The starting design is a nanobody (VHH) directed against a carrier domain-containing protein from Actinomycetes, and it sits against the target mainly through CDR2 and CDR3. All structures and binding outcomes described here are computational predictions, and none has been measured.

Target sequence: MDANFPAVLQPFLKYAGGQEITGESRLRDLGLDSMQSIQLLFAVEDAYHVSLPDELLTDDTFATVGSLWAAIESVRPAAQEAS

Starting nanobody sequence: EVQLVESGGGLVQPGGSLRLSCAASGRLSEFNVLAWYRQAPGKGRELVAGIVGEGMTVRADSVKGRFTISRDNAKNTLYLQMNSLRPEDTAVYYCAAARSYRGRPGVFGLGSMDYWGQGTLVTVSS

The predicted pose of the binder on its target:
């Protein structure tokens, strides 16, 4: 998981203050509401220059920090190029 | 041309439940955005709930915990399950769809929807 990924997420997580954000952290437990999930989607797509395909746009993808990162990593050109 | 047809509206008592259906003439899987809106008399049309992509769901704060949006691609139908209905939920409910959310001013903006149904009336009254 990219070291900056928690910082990209933090503006959308109401209850993230004072807690370590890990790949196992549940986004809803950290305060992400359903409308902010759309804003978060756009923020991560812009930050990592990806577009998530429709089959990854599910509530399960947005369950945890790790599941969202896995979706981003699966479509990143850098993950496919090993440079 | 795609047609959206809502059904399931009617009169229900406060605390009751209704399930709205929206049948599509084309394939629902072709749309990135599916949504239910409502318009109470004398008020603007507002988002109730939406789906982006396969199943990324959103709901307005006013219906959180009470309404659930879902879809069945095999039946080409979008659903809205409405529980714990209140008189404030009285409105005409509209199904809407868009082919893509990217390049639009807002995902659920009224001008971002490509197709609209004709509406189904829900009245919540004792």
């Amino acid at each position: 998981m990219d070291a900056n990924f928690p910082a990209v997420l933090q503006p959308f997580l109401k209850y993230a203050g004072g807690q370590e954000i890990t790949g196992e952290s549940r986004l809803r437990d950290l305060g992400l509401d359903s409308m902010q999930s759309i804003q978060l989607l756009f923020a991560v797509e812009d930050a990592y220059h990806v577009s998530l395909p429709d089959e990854l746009l599910t509530d399960d993808t947005f369950a945890t920090v790790g599941s969202l990162w896995a979706a981003i990593e699966s479509v990143r050109p850098a993950a496919q190029e090993a440079s | 041309e795609v047609q959206l047809v809502e059904s399931g509206g009617g009169l229900v008592q406060p605390g009751g439940s209704l399930r709205l259906s929206c049948a599509a003439s084309g394939r629902l899987s072709e749309f990135n955005v599916l949504a239910w809106y409502r318009q109470a008399p004398g008020k603007g049309r507002e988002l109730v709930a939406g789906i982006v992509g396969e199943g990324m769901t959103v709901r307005a704060d006013s219906v959180k915990g009470r309404f659930t949006i879902s879809r069945d691609n095999a039946k080409n139908t979008l659903y809205l399950q409405m529980n714990s209905l209140r008189p404030e939920d009285t409105a005409v409910y509209y199904c809407a769809a868009a082919r893509s959310y990217r390049g639009r001013p807002g995902v659920f903006g009224l001008g971002s929807m490509d197709y609209w149904g004709q509406g189904t009336l829900v009245t919540v009254s004792s």

Residues are numbered sequentially along each chain, not by an antibody scheme. In CDR2, binder residues E54 through T57 run alongside target D54, L57, T58 and D59, joined to that stretch largely by backbone hydrogen bonds. Binder V52, M56 and V58 gather around target I38. In CDR3, binder Y101 and V107 lie against the target helix bearing L41 and F42, and binder R102 pairs with target E45. Each variant is compared with the parent sequence, meaning the best design up to that point.

The triple mutation E54D/G55E/R102K seems to hurt predicted binding severely. In the parent, binder E54 and G55 form backbone hydrogen bonds with the target, and R102 supplies the salt bridge to target E45. The variant cannot be placed reliably on the target, so its contacts are unknown, and the loss cannot be assigned to any one mutation.

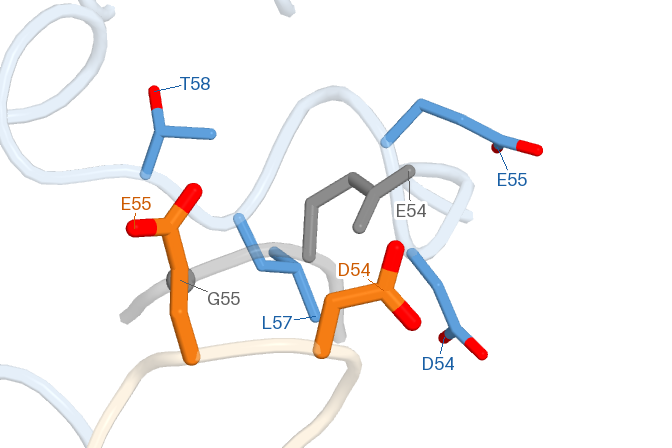
Binder mutations E54D and G55E are shown beside target D54, E55, L57 and T58, with old side chains gray, new ones orange and target residues blue. Throughout, dashed lines are the polar contacts of just the one model drawn; the text follows the consensus of the predictions, so the two can differ.

A single change is made to the binder, M56I, and the predicted outcome is a steep decline in binding. The methionine reaches among target S37, I38, L41, L57, T58 and F62, whereas the isoleucine variant has no well-defined binding mode. Both side chains are hydrophobic, so shape is the likelier problem: isoleucine branches right beside the backbone, where it may disturb the hydrogen bonding to target L57.

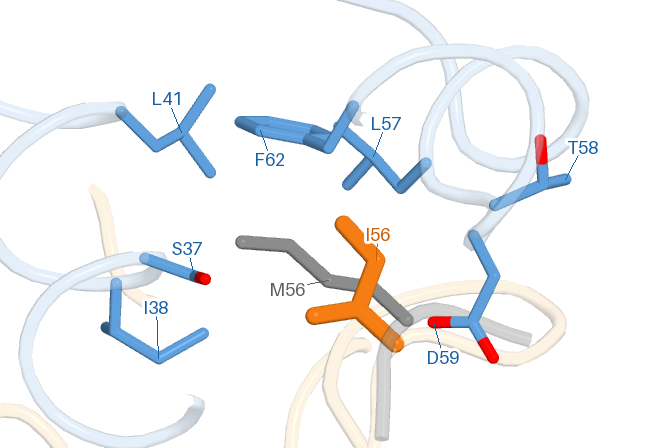
Binder M56I is shown among target S37, I38, L41, L57, T58 and F62.

If G53R is introduced, binding is expected to weaken greatly. Binder G53 only grazes target D54 and L57, and with arginine there the complex is no longer modelled with confidence. Glycine has no side chain, so its light contact may reflect a tight space that cannot take a long, charged residue.

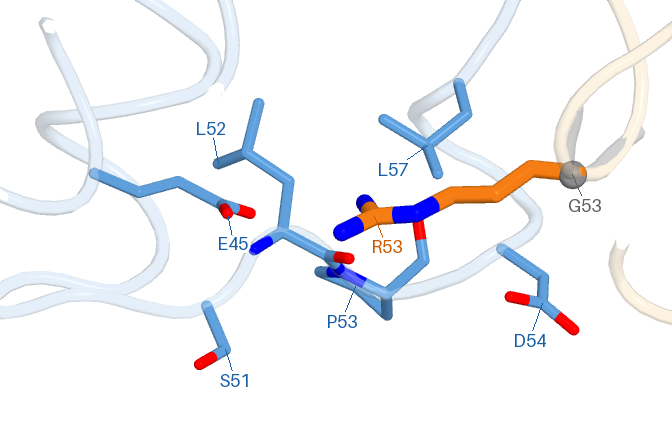
The G53R variant is laid onto the parent's pose, near target E45, L52, D54 and L57.

V52L appears inconsequential for predicted binding. In this CDR2 position valine rests against target I38, while leucine meets target L57 instead. Exchanging one hydrophobic contact for another plausibly leaves the balance even, and the starting design remains the parent sequence.

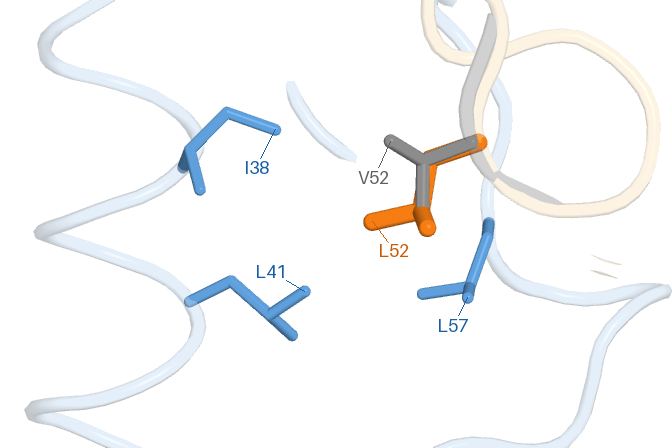
Binder V52L is shown with target I38, L41 and L57.

Given Y101F, binding is expected to improve. The CDR3 ring lies against target L41, F42 and L57 both before and after, while elsewhere binder N32 loses its hydrogen bond to target D54. These contacts do not explain the gain, although removing the tyrosine hydroxyl may avoid the cost of holding a polar group against a nonpolar patch. Y101F is carried forward into the parent sequence.

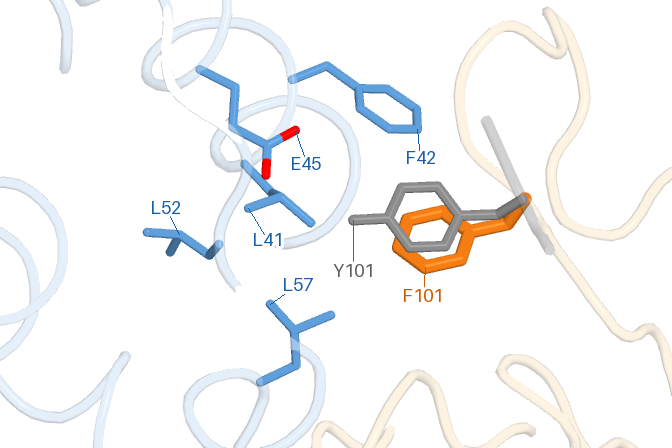
Binder Y101F is shown with target L41, F42, E45, L52 and L57.

Under R104K, computed affinity holds steady. Neither arginine nor lysine makes a lasting contact with the target from this CDR3 position, and the positive charge is conserved, so the interface probably registers little difference. The parent keeps R104.

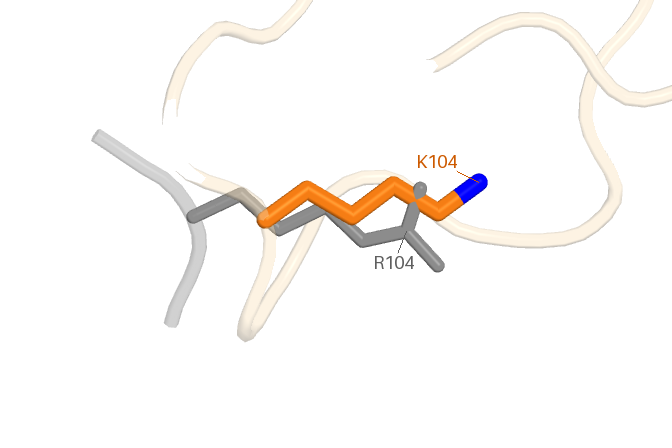
Binder R104K is shown with no target residue near enough to draw.

R102A seems to hurt predicted binding. Alanine gives up both the salt bridge to target E45 and the hydrogen bond to the backbone of target L52. Binder V107 also loses contact with target I38, although binder N32 regains its bond to target D54. Unlike the nearby R104, this arginine engages the target, and its length and charged tip probably help anchor CDR3.

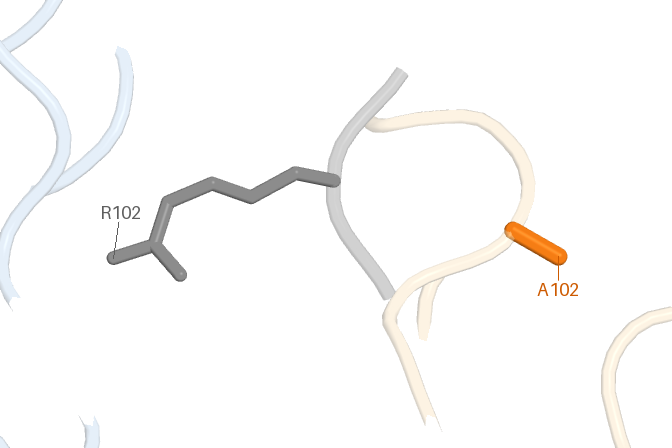
R102A is shown with the parent binder laid onto the new pose and no target residue within drawing range.

The mutation G55I is made in CDR2, and the predicted outcome is a large decline. Binder G55 forms backbone hydrogen bonds with target L57 and D59, but no dependable complex emerges with isoleucine. Glycine probably permits a close approach or a backbone conformation that a bulky residue cannot match.

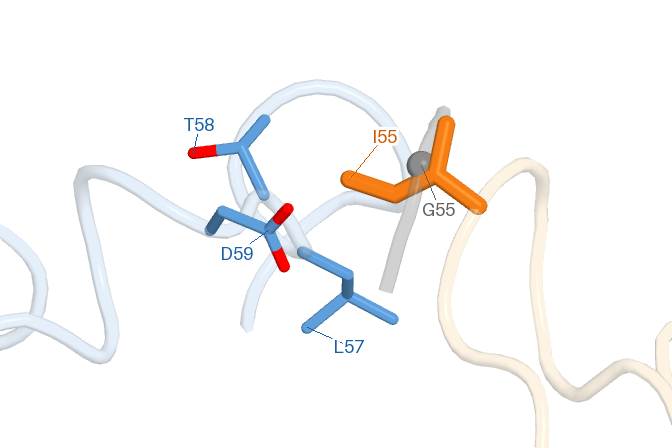
Binder G55I is shown beside target L57, T58 and D59.

If M56E/T57Y/V58Q is introduced, binding is predicted to weaken sharply. In the parent, binder M56 sits among target I38, L57 and F62, binder T57 hydrogen bonds to target D59, and binder V58 covers target S34, M35 and I38. The variant's placement is uncertain. Putting a charge and an amide on a largely hydrophobic surface is likely to be costly, though the three effects cannot be separated.

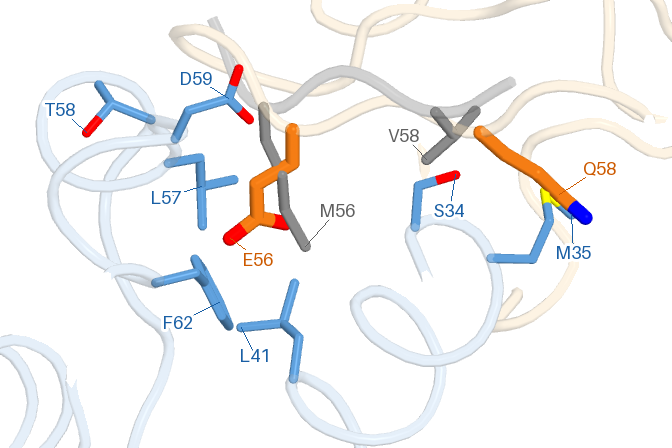
M56E and V58Q are shown with the variant laid onto the parent's pose, near target S34, M35, L41, L57 and F62.

V52L/G55T/V107G appears highly detrimental to modelled binding. The variant finds no convincing position on the target. V52L was neutral alone, so suspicion falls on the other two: threonine replaces the glycine that pairs with the target backbone, and V107G removes the side chain that covers target I38 and F42.

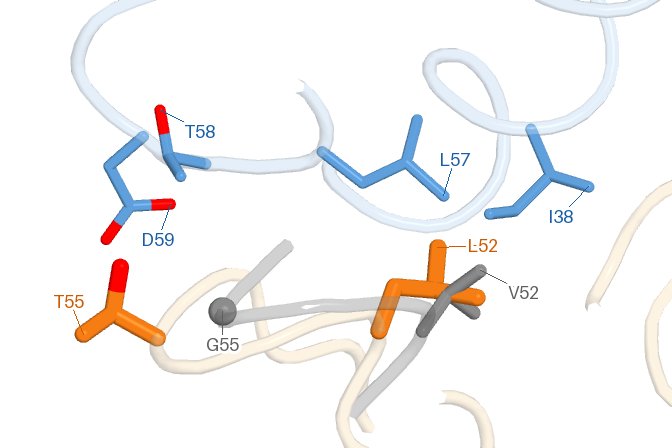
Binder G55T and V52L are shown with target I38, L57, T58 and D59.

Given N32K/T57Y/V107F, the expectation is diminished binding. In CDR1, binder K32 gains a salt bridge with target D54, and in CDR3, F107 still meets target I38 and F42. Binder Y57 keeps the backbone hydrogen bond to target D59 but loses threonine's other hydrogen bond and its packing there. Binder E54 also trades contact with target T58 for target D54. The losses around target D59 may outweigh the new ion pair, but no mutation is isolated.

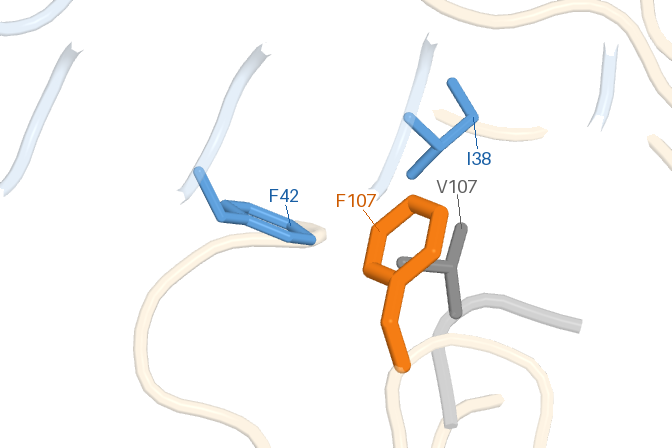
Binder V107F is shown against target I38 and F42.

Under N32D/G55Y/R59K, predicted affinity goes down steeply. In the parent, binder N32 lies at the fringe of target D54, and binder R59 makes a backbone hydrogen bond to target S34. The variant's contacts cannot be read with confidence. Tyrosine in place of binder G55 could account for the result, by analogy with G55I, though the other mutations may contribute.

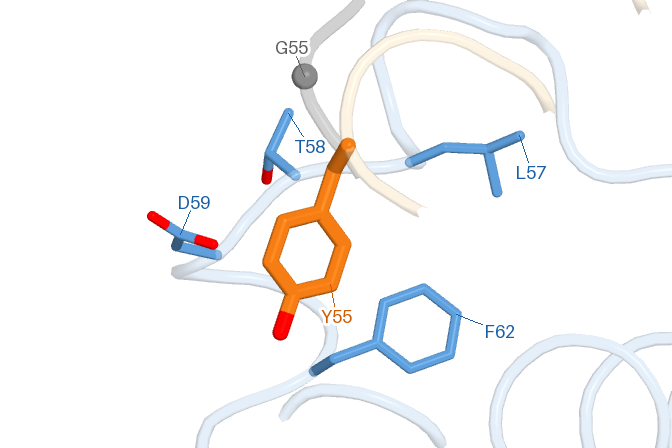
Binder G55Y is shown with target L57, T58, D59 and F62.

G53A seems to hurt computed binding. The added methyl group presses against target D54 and L57, but binder E54 shifts against target D54, losing its backbone hydrogen bond to that residue and its contact with target T58. In the binder framework, L47 also parts from target M35. Even a small side chain apparently displaces CDR2, which fits the larger penalty for arginine here.

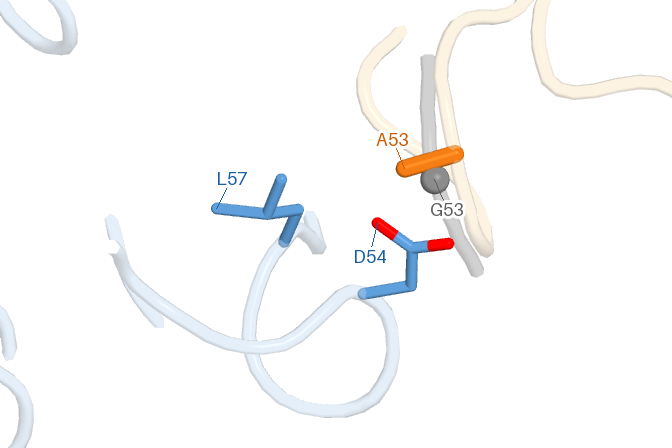
Binder G53A is shown next to target D54 and L57.

The binder is changed by N32D/G53A/F108M, and the predicted outcome is a decline. Binder D32 brings a negative charge close to target D54, A53 again meets target D54 and L57, and M108 settles against target M35. Binder E54 loses its backbone hydrogen bonds to both target D54 and L57. G53A is unfavorable by itself and charge repulsion may add to the cost, while the effect of F108M is unresolved.

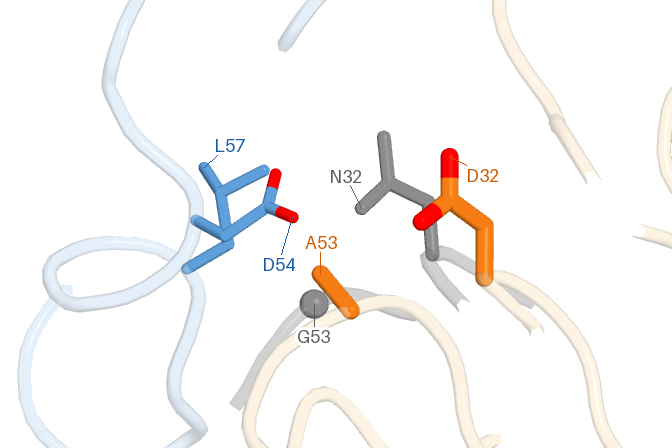
Binder G53A and N32D are shown with target D54 and L57.

If G53R/F101L/R102F is introduced, binding is expected to become far weaker. No trustworthy arrangement of the complex is found, as with G53R alone. The variant also removes the binder's ring from target L41, F42 and L57 and leaves target E45 without its partner, but any added cost is masked by G53R.

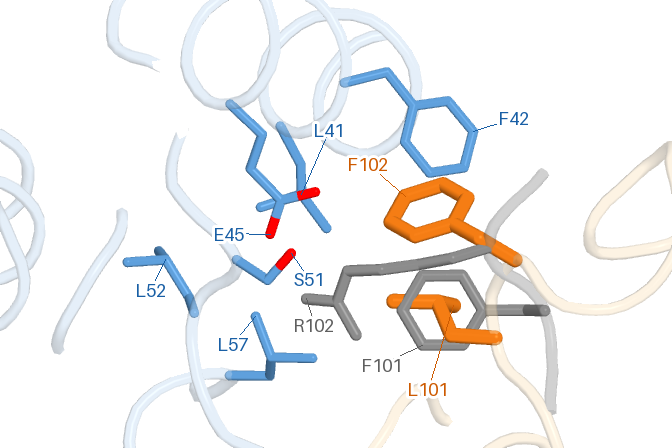
R102F and F101L are shown with the variant laid onto the parent's pose, near target L41, F42, E45, L52 and L57.

G55H/T57N/F101L appears strongly detrimental to predicted binding. The mutations alter two binder residues that bond to target D59, along with the CDR3 ring, and the resulting complex is too uncertain to interpret. Every replacement of binder G55 so far has come with a large loss, so this variant says little about N57 or L101 individually.

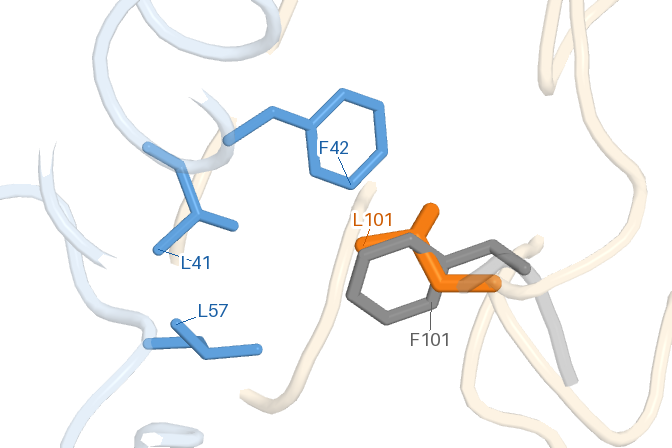
F101L is shown with the variant laid onto the parent's pose, beside target L41, F42 and L57.

Given N32S, improved binding is expected. The parent's asparagine only brushes target D54, whereas serine forms a hydrogen bond with it. The short hydroxyl side chain seems well placed to meet the carboxylate, without the like charge that aspartate brings. N32S joins Y101F in the parent sequence.

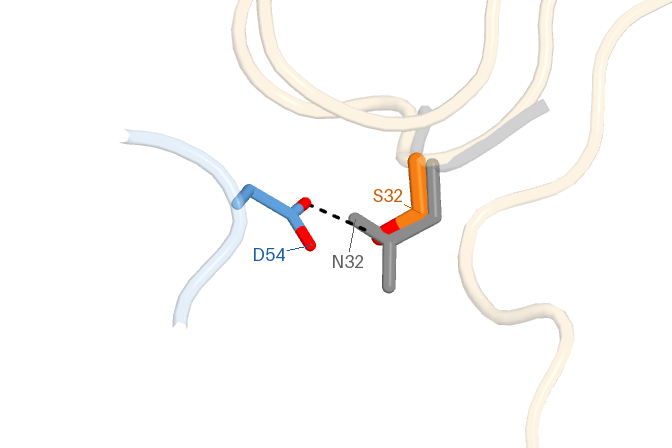
Binder N32S is shown beside target D54.

Under V52L/E54K/M56L, predicted affinity goes up. Binder L52 rests against both target I38 and L57, which valine only skims in this parent. Binder K54 retains the backbone hydrogen bonds to target D54 and L57, and its positive charge may suit the acidic target D54 and E55, although no salt bridge is seen. Binder L56 gives up target S37 and I38 but keeps target L57, T58 and F62, along with its backbone bond. Leucine branches farther from the backbone than isoleucine, which may explain why it is accommodated. The gain belongs to the three mutations together, and all are carried forward.

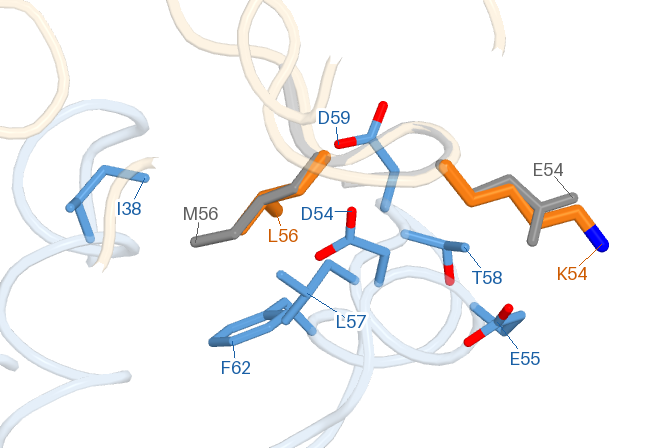
Binder M56L and E54K are shown with target I38, D54, E55, L57, T58 and F62.

The best design in the series is therefore N32S/V52L/E54K/M56L/Y101F. It is predicted to bind far better than the starting design, and its interface is modelled with confidence.

Final nanobody sequence: EVQLVESGGGLVQPGGSLRLSCAASGRLSEFSVLAWYRQAPGKGRELVAGILGKGLTVRADSVKGRFTISRDNAKNTLYLQMNSLRPEDTAVYYCAAARSFRGRPGVFGLGSMDYWGQGTLVTVSS

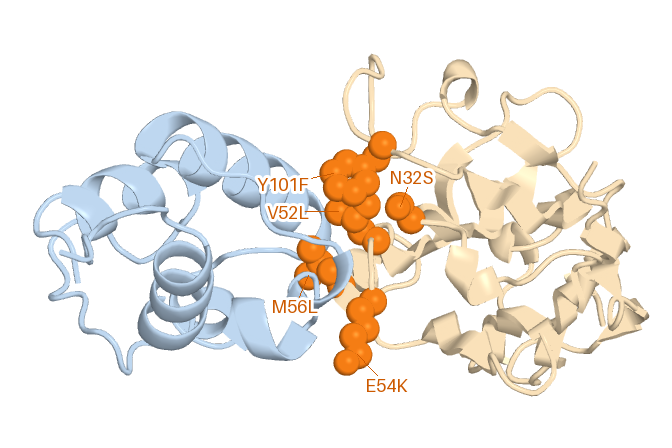
The whole final complex is shown with the target pale blue, the binder pale orange and the side chains that differ from the start as orange spheres.

Against this target, the predictions favor above all a CDR2 backbone that can hydrogen bond closely with target D54, L57 and D59. That calls for glycine at binder positions 53 and 55, and probably threonine at 57 for its additional bond to target D59. Hydrophobic side chains surround this pairing: leucine at binder 52 and 56 and valine at 58 together cover target M35, I38, L57 and F62. Lysine at binder 54 is favored in combination with the two leucines.

In CDR3, the predictions prefer phenylalanine to tyrosine at 101, against target F42 and L57, and arginine at 102 to pair with target E45. Binder V107 and F108 complete the cover over target I38, while position 104 accepts either arginine or lysine. In CDR1, serine at 32 offers a small hydrogen bond donor to target D54. The changes to avoid are added bulk at either CDR2 glycine, isoleucine at binder 56 and removal of the arginine at 102. On the weaker evidence of combined mutations, the predictions also disfavor polar residues at binder 56 and 58 and a negative charge at binder 32.